Target: 2-oxoglutarate ferredoxin oxidoreductase subunit delta, from Thermoprotei.

Target sequence: MKYLACFLRWFRMPAKRHYKVLIIGDRCKDCGICVYVCPTNVFEKSRKLMNKKGYWVVSPAHPELCVGCKLCEYMCPEFAIVVKYSPKPYSEVIMSSGS

Starting binder: EDMIEPAIIPFFIKHGVSPKKAKKLAKKAKKIFKKLKKLNKEAYRQLPRDEDEYIDRKYRRKKKKLLREFIKIVKEAGGAPEAAIIAIIAA

The two are predicted to dock like this:
């Protein structure tokens, strides 16, 4: 999409930055707010992991698209998302592996 | 950390808002996100990082109020937030 390419051009002046997108899986209630708010489509609803409370946990399926804006982190009503700068690309790992 | 306004503009454009209107509405929305950022900091100071992670109900209530304010801006923009998101915020 041309708008995505234009958006990425705005962020190309510095070296490419990478971000970790961490989900505290047992807090997630599968509400979809992060999917809606993310401007670069990092998140997808998923049926790969169910937390201890019986909710499906959202997937940061495209973490390479993250630009570090933290809108998802700020809007999550369950405080389940943390975004951190990373000097290297990462695959997202969901933090639902409780004891 | 300070990518709030540059990210809000593409969010509005993604949802069909003209670039000129998106810039106007992003300034309004930025105030809400700054309050959300502060609220998150306060809530995380009180969260144990262990298995007992229930957040105080007052922080959830305050966040929902701010999310309702954001939805009003989205409606002003002509955006149509998903009904499920609205229902969760309203509950």
């Amino acid at each position: 999409m041309k708008y995505l390419a234009c958006f990425l051009r705005w962020f190309r002046m510095p070296a490419k930055r990478h971000y970790k997108v961490l989900i505290i899986g047992d807090r997630c209630k599968d509400c979809g707010i992060c999917v809606y708010v993310c401007p670069t489509n990092v998140f997808e609803k998923s049926r790969k992991l169910m937390n201890k409370k019986g909710y499906w946990v959202v997937s940061p399926a495209h973490p390479e698209l993250c630009v570090g804006c933290k809108l998802c982190e700020y809007m999550c009503p369950e405080f389940a998302i943390v975004v951190k700068y990373s000097p290297k690309p990462y695959s997202e790992v969901i933090m639902s592996s409780g004891s | 950390e300070d990518m709030i306004e540059p990210a809000i503009i593409p969010f509005f454009i993604k949802h069909g808002v003209s670039p000129k209107k998106a810039k106007k509405l992003a300034k309004k929305a930025k105030k809400i996100f700054k309050k959300l950022k502060k609220l998150n900091k306060e809530a995380y100071r009180q969260l144990p990082r262990d298995e007992d992670e229930y957040i105080d109900r007052k922080y959830r209530r305050k966040k929902k109020k701010l999310l309702r304010e954001f939805i009003k801006i989205v409606k002003e923009a002509g955006g149509a937030p998903e009904a499920a998101i609205i229902a969760i915020i309203a509950a």

Every structure and binding outcome here is a computed prediction, with no experimental measurement behind it.

## Round 1

I4T, N40G and Y59F together were predicted to impair binding, so the starting design remained the parent sequence. Asn40, in the binder's second helix, had hydrogen-bonded to the backbone of target Glu73 and rested against Phe79. Glycine, which has no side chain and tends to weaken helices, kept neither contact and may have been the main cost. Binder Thr4 added a hydrogen bond to the target's Cys69 backbone, while Phe59 met target Phe79 as the tyrosine had.

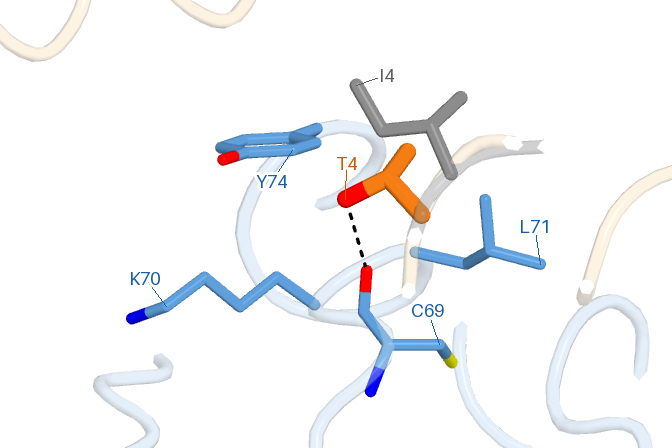
I4T beside target Cys69, Leu71 and Tyr74, with the old side chain in gray, the new one in orange and target residues in blue. Only one of the repeated predictions is pictured each time, with dashes for its possible hydrogen bonds; only those that persist from model to model count as bonds in the text.

## Round 2

The combination K14E, E51I, R60H and F70H was expected to hurt badly and was dropped. In the binder's first helix, Lys14 had donated hydrogen bonds to target Asn41 and the Cys38 backbone. Glutamate cannot donate such bonds, and it paired with target Arg9 as the binder shifted. Binder His60 still hydrogen-bonded to target Glu78, but without arginine's salt bridge. Losing both positive charges plausibly loosened the original placement.

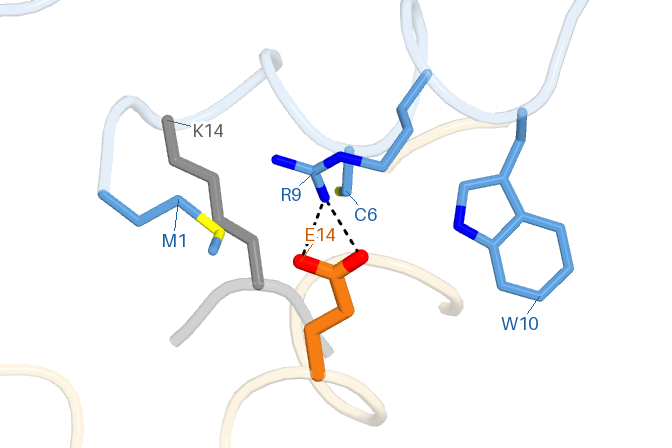
K14E near target Cys6, Arg9 and Trp10, with the old binder overlaid on the new pose.

## Round 3

Binding was predicted to suffer with F11Y, E53D and Y59F, which were not kept. Binder Glu53, in the third helix, had lain against target Arg27 and formed a salt bridge with Lys53. Aspartate, one carbon shorter, lost the bridge and only grazed Arg27. That may have outweighed the new hydrogen bond from binder Tyr11 to target Tyr36. Binder Phe59 again stayed against target Phe79.

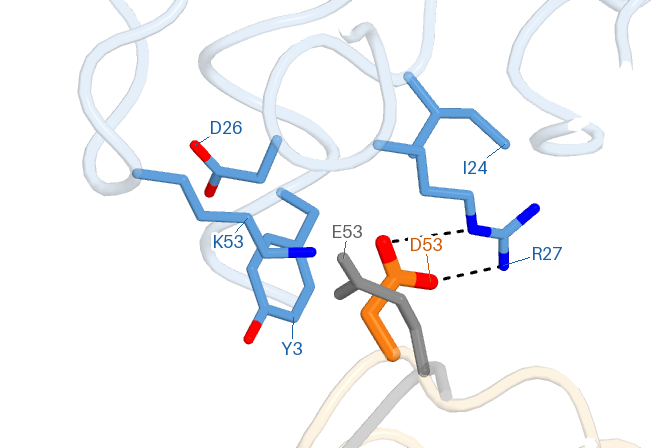
E53D with target Asp26, Arg27 and Lys53.

## Round 4

F11L, K37R, N40Q and D56K were predicted to improve binding, and all four entered the parent sequence. Binder Gln40 gave up asparagine's backbone hydrogen bond but lay across target Glu73, Tyr74 and Phe79, and Arg37 stayed against that same tyrosine. The smaller Leu11 touched target Val37 but no longer Tyr36. Nearby, binder Pro10 reached target Pro39 and Lys14 added a bond to the Val35 backbone, suggesting a closer fit of the first helix. These gains came despite binder Lys56 sitting near the like charges of target Arg27 and Lys53.

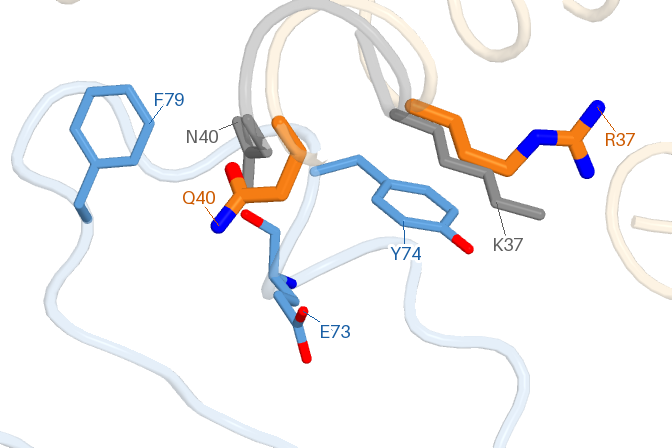
N40Q and K37R beside target Glu73, Tyr74 and Phe79.

## Round 5

With I4L, F12I, F70M and V74F, predicted binding was essentially unchanged, and the parent sequence stayed. Binder Leu4 added target Leu71 to its contact with Tyr74, and binder Phe74 reached target Met75 as well as Tyr36. Binder Met70, however, kept only Met75, losing target Tyr36 and Val37, while position 12 remained off the interface. These exchanges among nonpolar side chains may simply have balanced out.

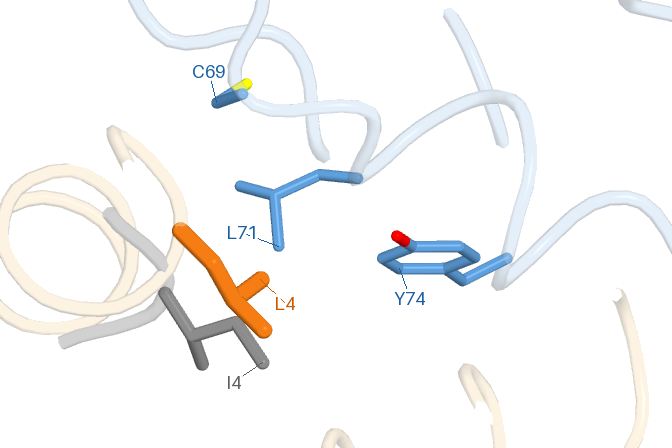
I4L with target Cys69, Leu71 and Tyr74.

## Round 6

M3F, P6I, H15E and R37M were expected to hurt and were discarded. Binder His15 had both leaned on target Tyr36 and hydrogen-bonded to its backbone, whereas glutamate made only a hydrogen bond to that residue. Binder Ile6 lost proline's contact with target Trp10, and Lys14 lost its bonds to the Val35 and Cys38 backbones while gaining one to Tyr36. The first helix thus appeared less well seated, although Phe3 still touched target Cys69. In the second helix, Met37 stayed on target Tyr74.

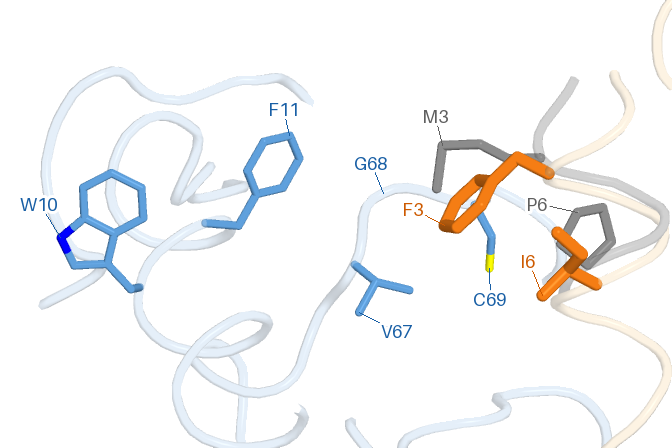
M3F and P6I near target Trp10, Phe11, Val67 and Cys69.

## Round 7

A large impairment of binding was predicted for F33Y, R60E, K63R and A91L, and the set was rejected. The binder could not be placed with confidence, so its new contacts were unknown. In the parent sequence, Phe33 covered target Leu71 and Met75, Lys63 bonded to the backbone of target Glu73, Tyr74 and Cys76, and Ala91 touched target Cys31 and Ile33. Binder Arg60 paired with target Glu78, so reversing its charge could have introduced repulsion.

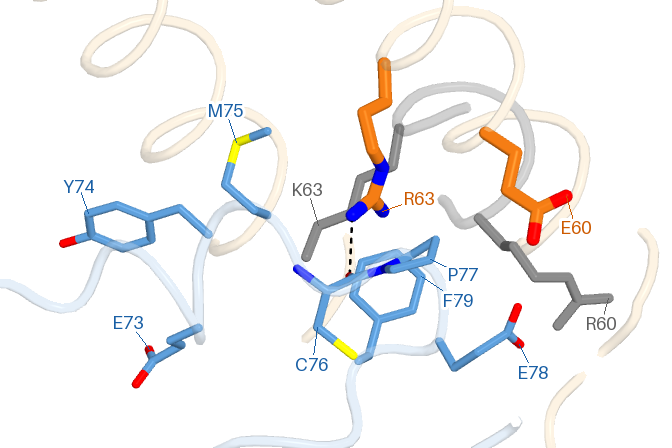
K63R and R60E with the target stretch from Glu73 to Phe79.

## Round 8

I8L, H15N, K56A and Y59H were predicted to impair binding, leaving the parent sequence as it was. Alanine at binder position 56 removed a positive charge near target Arg27 and Lys53, but that apparent relief did not rescue the set. Binder Leu8, Asn15 and His59 kept their respective target partners, Leu71, Tyr36 and Phe79. Binder Lys14 lost its hold on target Asn41, though the contacts offered no clear single cause.

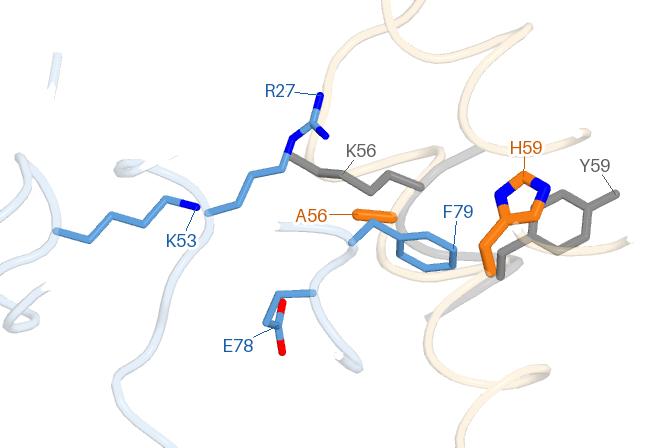
K56A and Y59H near target Arg27, Lys53, Glu78 and Phe79.

## Round 9

L11A, E51N, L67Q and F70L were expected to hurt severely and went no further. Binder Ala11 no longer reached target Val37, and Leu70 only brushed Met75, where phenylalanine had covered target Tyr36, Val37 and Met75. Binder Gln67 gained a bond to the target's Tyr74 backbone but left Pro77, and Asn51 lost a salt bridge to target Arg27. The binder shifted, plausibly because so much nonpolar contact disappeared at once.

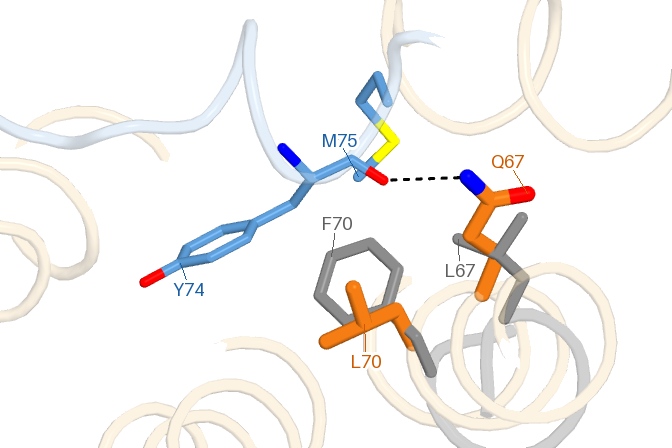
L67Q and F70L beside target Tyr74 and Met75, with the old binder overlaid on the new pose.

## Round 10

I8L, Y44M and L67Y were expected to help, and the three were carried into the parent sequence. Tyr67, in the binder's third helix, preserved leucine's contacts with target Met75 and Pro77 and added a hydrogen bond to the Met75 backbone. A ring with a hydroxyl can cover nonpolar surface and satisfy a backbone group at once, making this a likely contributor, though it was not tested alone. Binder Leu8 stayed on target Leu71, and Met44 made only glancing contacts. Elsewhere, binder Lys56 came to rest on target Phe79, and Ile85 on Ile33 and Met75.

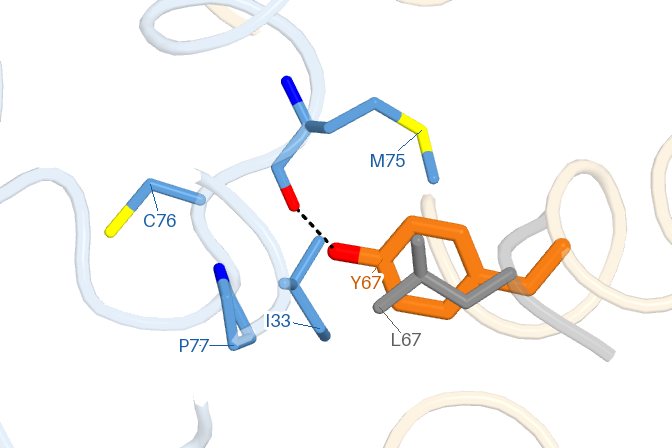
L67Y with target Ile33, Met75, Cys76 and Pro77.

## Round 11

Predicted binding was greatly impaired by L8F, L47W, R49I and I88M, so none was retained. Binder Phe8 still met target Leu71, and Trp47, in a loop, added target Arg27 to its contact with Phe79. Binder Ile49 lost a faint contact with Arg27, and Met88 moved from target Pro77 to Ile33. Binder Leu36 also came off target Tyr74. The bulkier side chains may have disturbed the fit, but the contacts did not fully explain so large a decline.

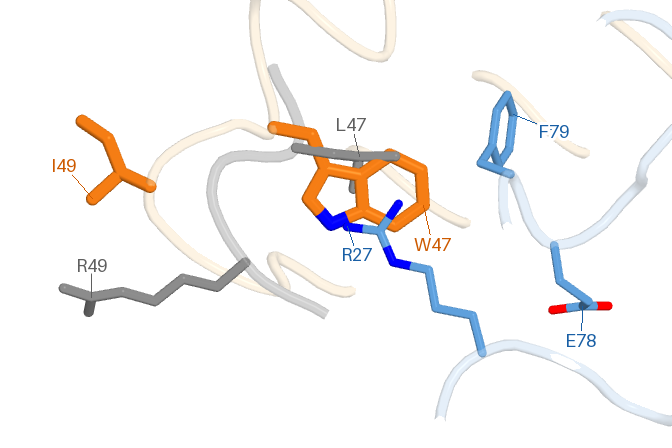
L47W and R49I near target Arg27, Glu78 and Phe79.

## Round 12

M3F, P10E, F33Y and K63R were predicted to impair binding sharply and were set aside. Binder Tyr33 hydrogen-bonded to the target's Cys69 backbone but lost Met75. Arg63 kept the bond to the target's Tyr74 backbone and lost the one to Cys76, suggesting that lysine's compact tip suited this site better. Binder Phe3 left target Cys69, while Glu10 stayed on Pro39. Binder Ile4, Ala7 and Leu36 all lost contacts on the target's Leu71 and Tyr74 patch.

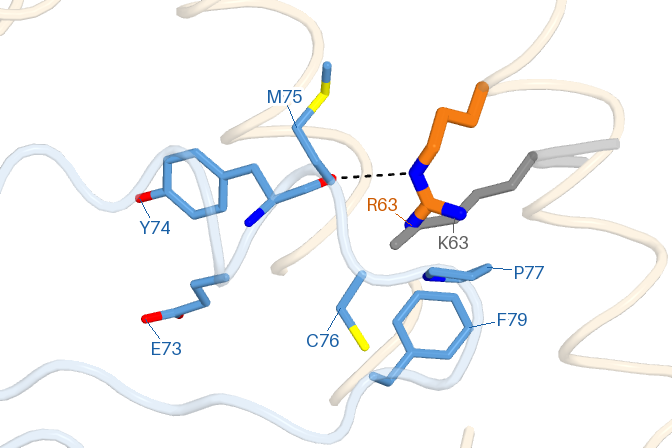
K63R beside target Tyr74, Cys76, Pro77 and Phe79.

## Round 13

The set F33Y, L47I, V74I and I88K was expected to hurt considerably, and the parent sequence stood. Binder Tyr33 again traded target Met75 for a bond to the Cys69 backbone, and again Ile4 left target Tyr74 and Ala7 left Leu71. The repetition suggested that the added hydroxyl disturbed this nonpolar patch. Binder Lys88 also moved from target Pro77 to Cys31, Ile74 lost a faint contact with target Tyr36, and Ile47 stayed on Phe79.

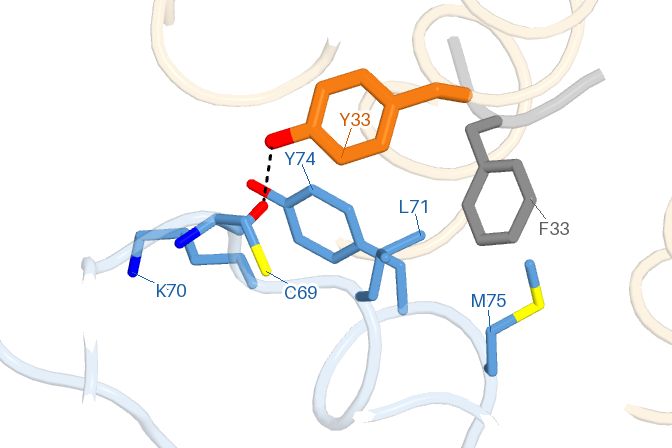
F33Y with target Cys69, Leu71, Tyr74 and Met75.

## Round 14

For L8Y, K14N, D50S and P81V, the prediction was impaired binding, and they were not adopted. Binder Lys14 had bonded to target Asn41 and the backbones of Val35 and Cys38. The shorter, neutral asparagine made a single bond, to the Pro39 backbone. Binder Tyr8 stayed on target Leu71, but Met3, Ile4 and Ala7 lost contacts, consistent with a less secure first helix. Positions 50 and 81 involved only marginal contacts.

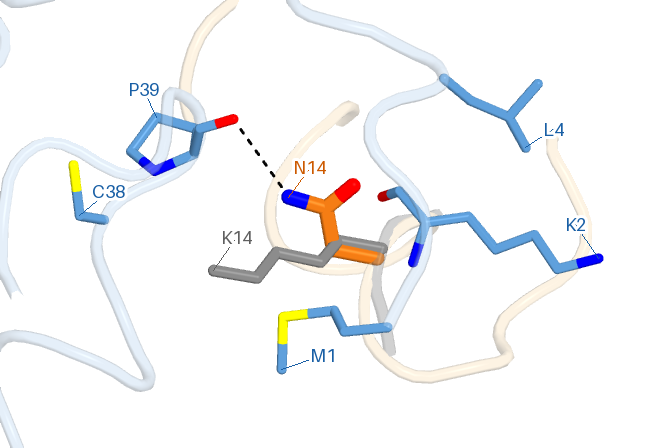
K14N near target Cys38 and Pro39, with the old binder overlaid on the new pose.

## Round 15

L36Q, R37H, L47M and K63A were expected to hurt greatly and were abandoned. Alanine at binder position 63 could not replace lysine's hydrogen bonds to the backbone of target Tyr74 and Cys76, or its contact with Phe79. Binder Gln36 kept Tyr74 but lost Met75, while His37 and Met47 kept their partners. The binder shifted and its Tyr67 lost the bond to target Met75, as might follow from removing an anchor.

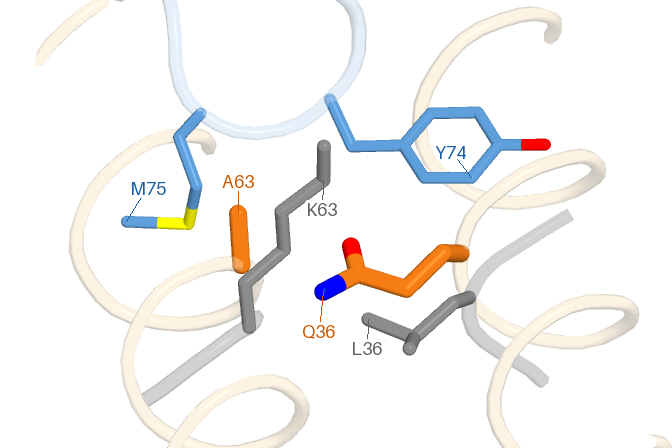
K63A and L36Q beside target Tyr74 and Met75, with the old binder overlaid on the new pose.

## Round 16

M3F, Q40L, K56D and E82A were predicted to impair binding and were left out. In the parent sequence, Lys56 now lay against target Glu78 and Phe79 and formed a salt bridge with the glutamate. Aspartate, short and negative, made no lasting contact. Binder Ala82 lost target Tyr36, and Phe3 only skimmed Cys69. Together these losses probably outweighed the contact that binder Leu40 gained with target Phe79.

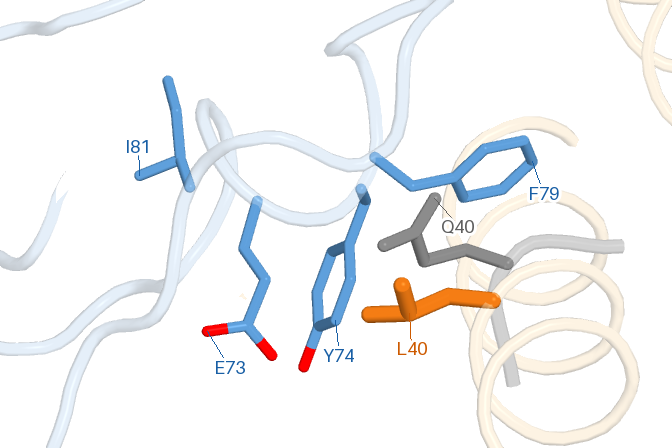
Q40L with target Glu73, Tyr74, Phe79 and Ile81.

## Round 17

Binding was predicted to be heavily impaired by L36I, R37P, K63W and F70W, and the parent sequence was kept. Binder Trp63 touched target Pro77 but made neither of lysine's backbone bonds, so bulk seemed no substitute for them. Binder Ile36 lost target Met75, and Trp70 only grazed Tyr36 and Met75. Pro37 still met target Tyr74, although a proline could also have strained the binder's second helix.

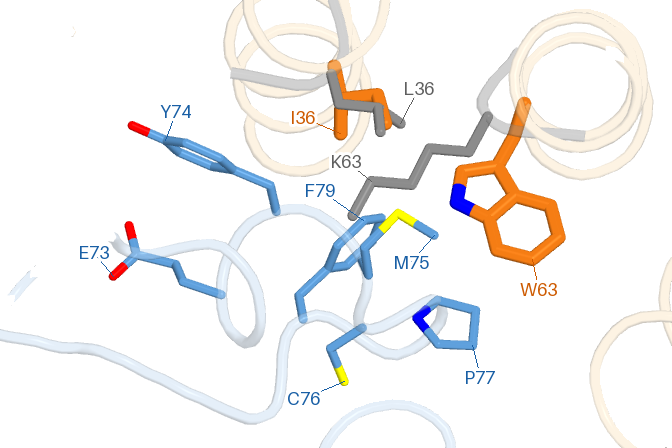
K63W and L36I along the target stretch from Glu73 to Phe79.

## Round 18

L11M, F33H, L36F and L47N were expected to hurt substantially and were rejected. The binder adopted a different pose, in which His33 hydrogen-bonded to target Tyr74 in place of phenylalanine's cover over Leu71, Tyr74 and Met75. Binder Met11 lost target Val37 and Asn47 lost Phe79, while Phe36 kept Tyr74 and Met75. Giving up nonpolar contacts at three separate places probably undid the original placement.

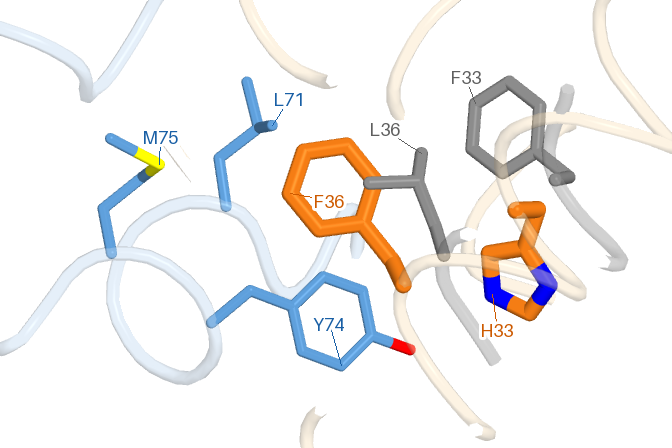
F33H and L36F near target Leu71, Tyr74 and Met75, with the old binder overlaid on the new pose.

## Final design and what the target favored

The best design was the parent sequence from round 10, which carried I8L, F11L, K37R, N40Q, Y44M, D56K and L67Y. It was predicted to bind better than the starting design, with a confidently modelled interface.

Final binder: EDMIEPALIPLFIKHGVSPKKAKKLAKKAKKIFKKLRKLQKEAMRQLPRDEDEYIKRKYRRKKKKLYREFIKIVKEAGGAPEAAIIAIIAA

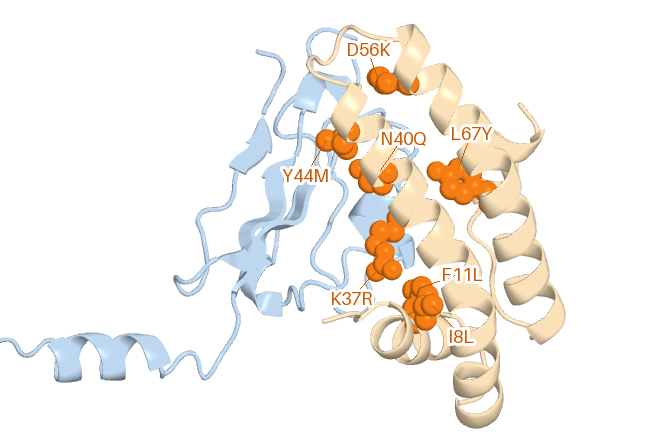
The whole final complex, with the target in pale blue, the binder in pale orange and side chains that differ from the start as orange spheres.

Because mutations always came in groups, the preferences at single positions are inferences. The predictions favored nonpolar cover over target Leu71, Tyr74 and Met75, centered on binder Phe33 and Leu36 and supported by Ile4, Ala7 and Leu8. Binder Leu11 against target Val37, His15 and Phe70 against Tyr36, and Leu47 and Tyr59 against Phe79 extended that cover.

They also favored hydrogen-bond donors able to reach the target's backbone: binder Lys14 at Val35 and Cys38, Lys63 at Tyr74 and Cys76, and Tyr67 at Met75. Long, positive side chains at binder positions 56 and 60 suited target Glu78, despite the like charges nearby.

The changes to avoid were replacing Lys14 or Lys63, putting a polar ring at position 33, removing the positive charge at 56 or 60, and stripping several nonpolar contacts together. A new hydrogen bond looked most useful when the side chain also kept its existing nonpolar contacts, as Tyr67 did.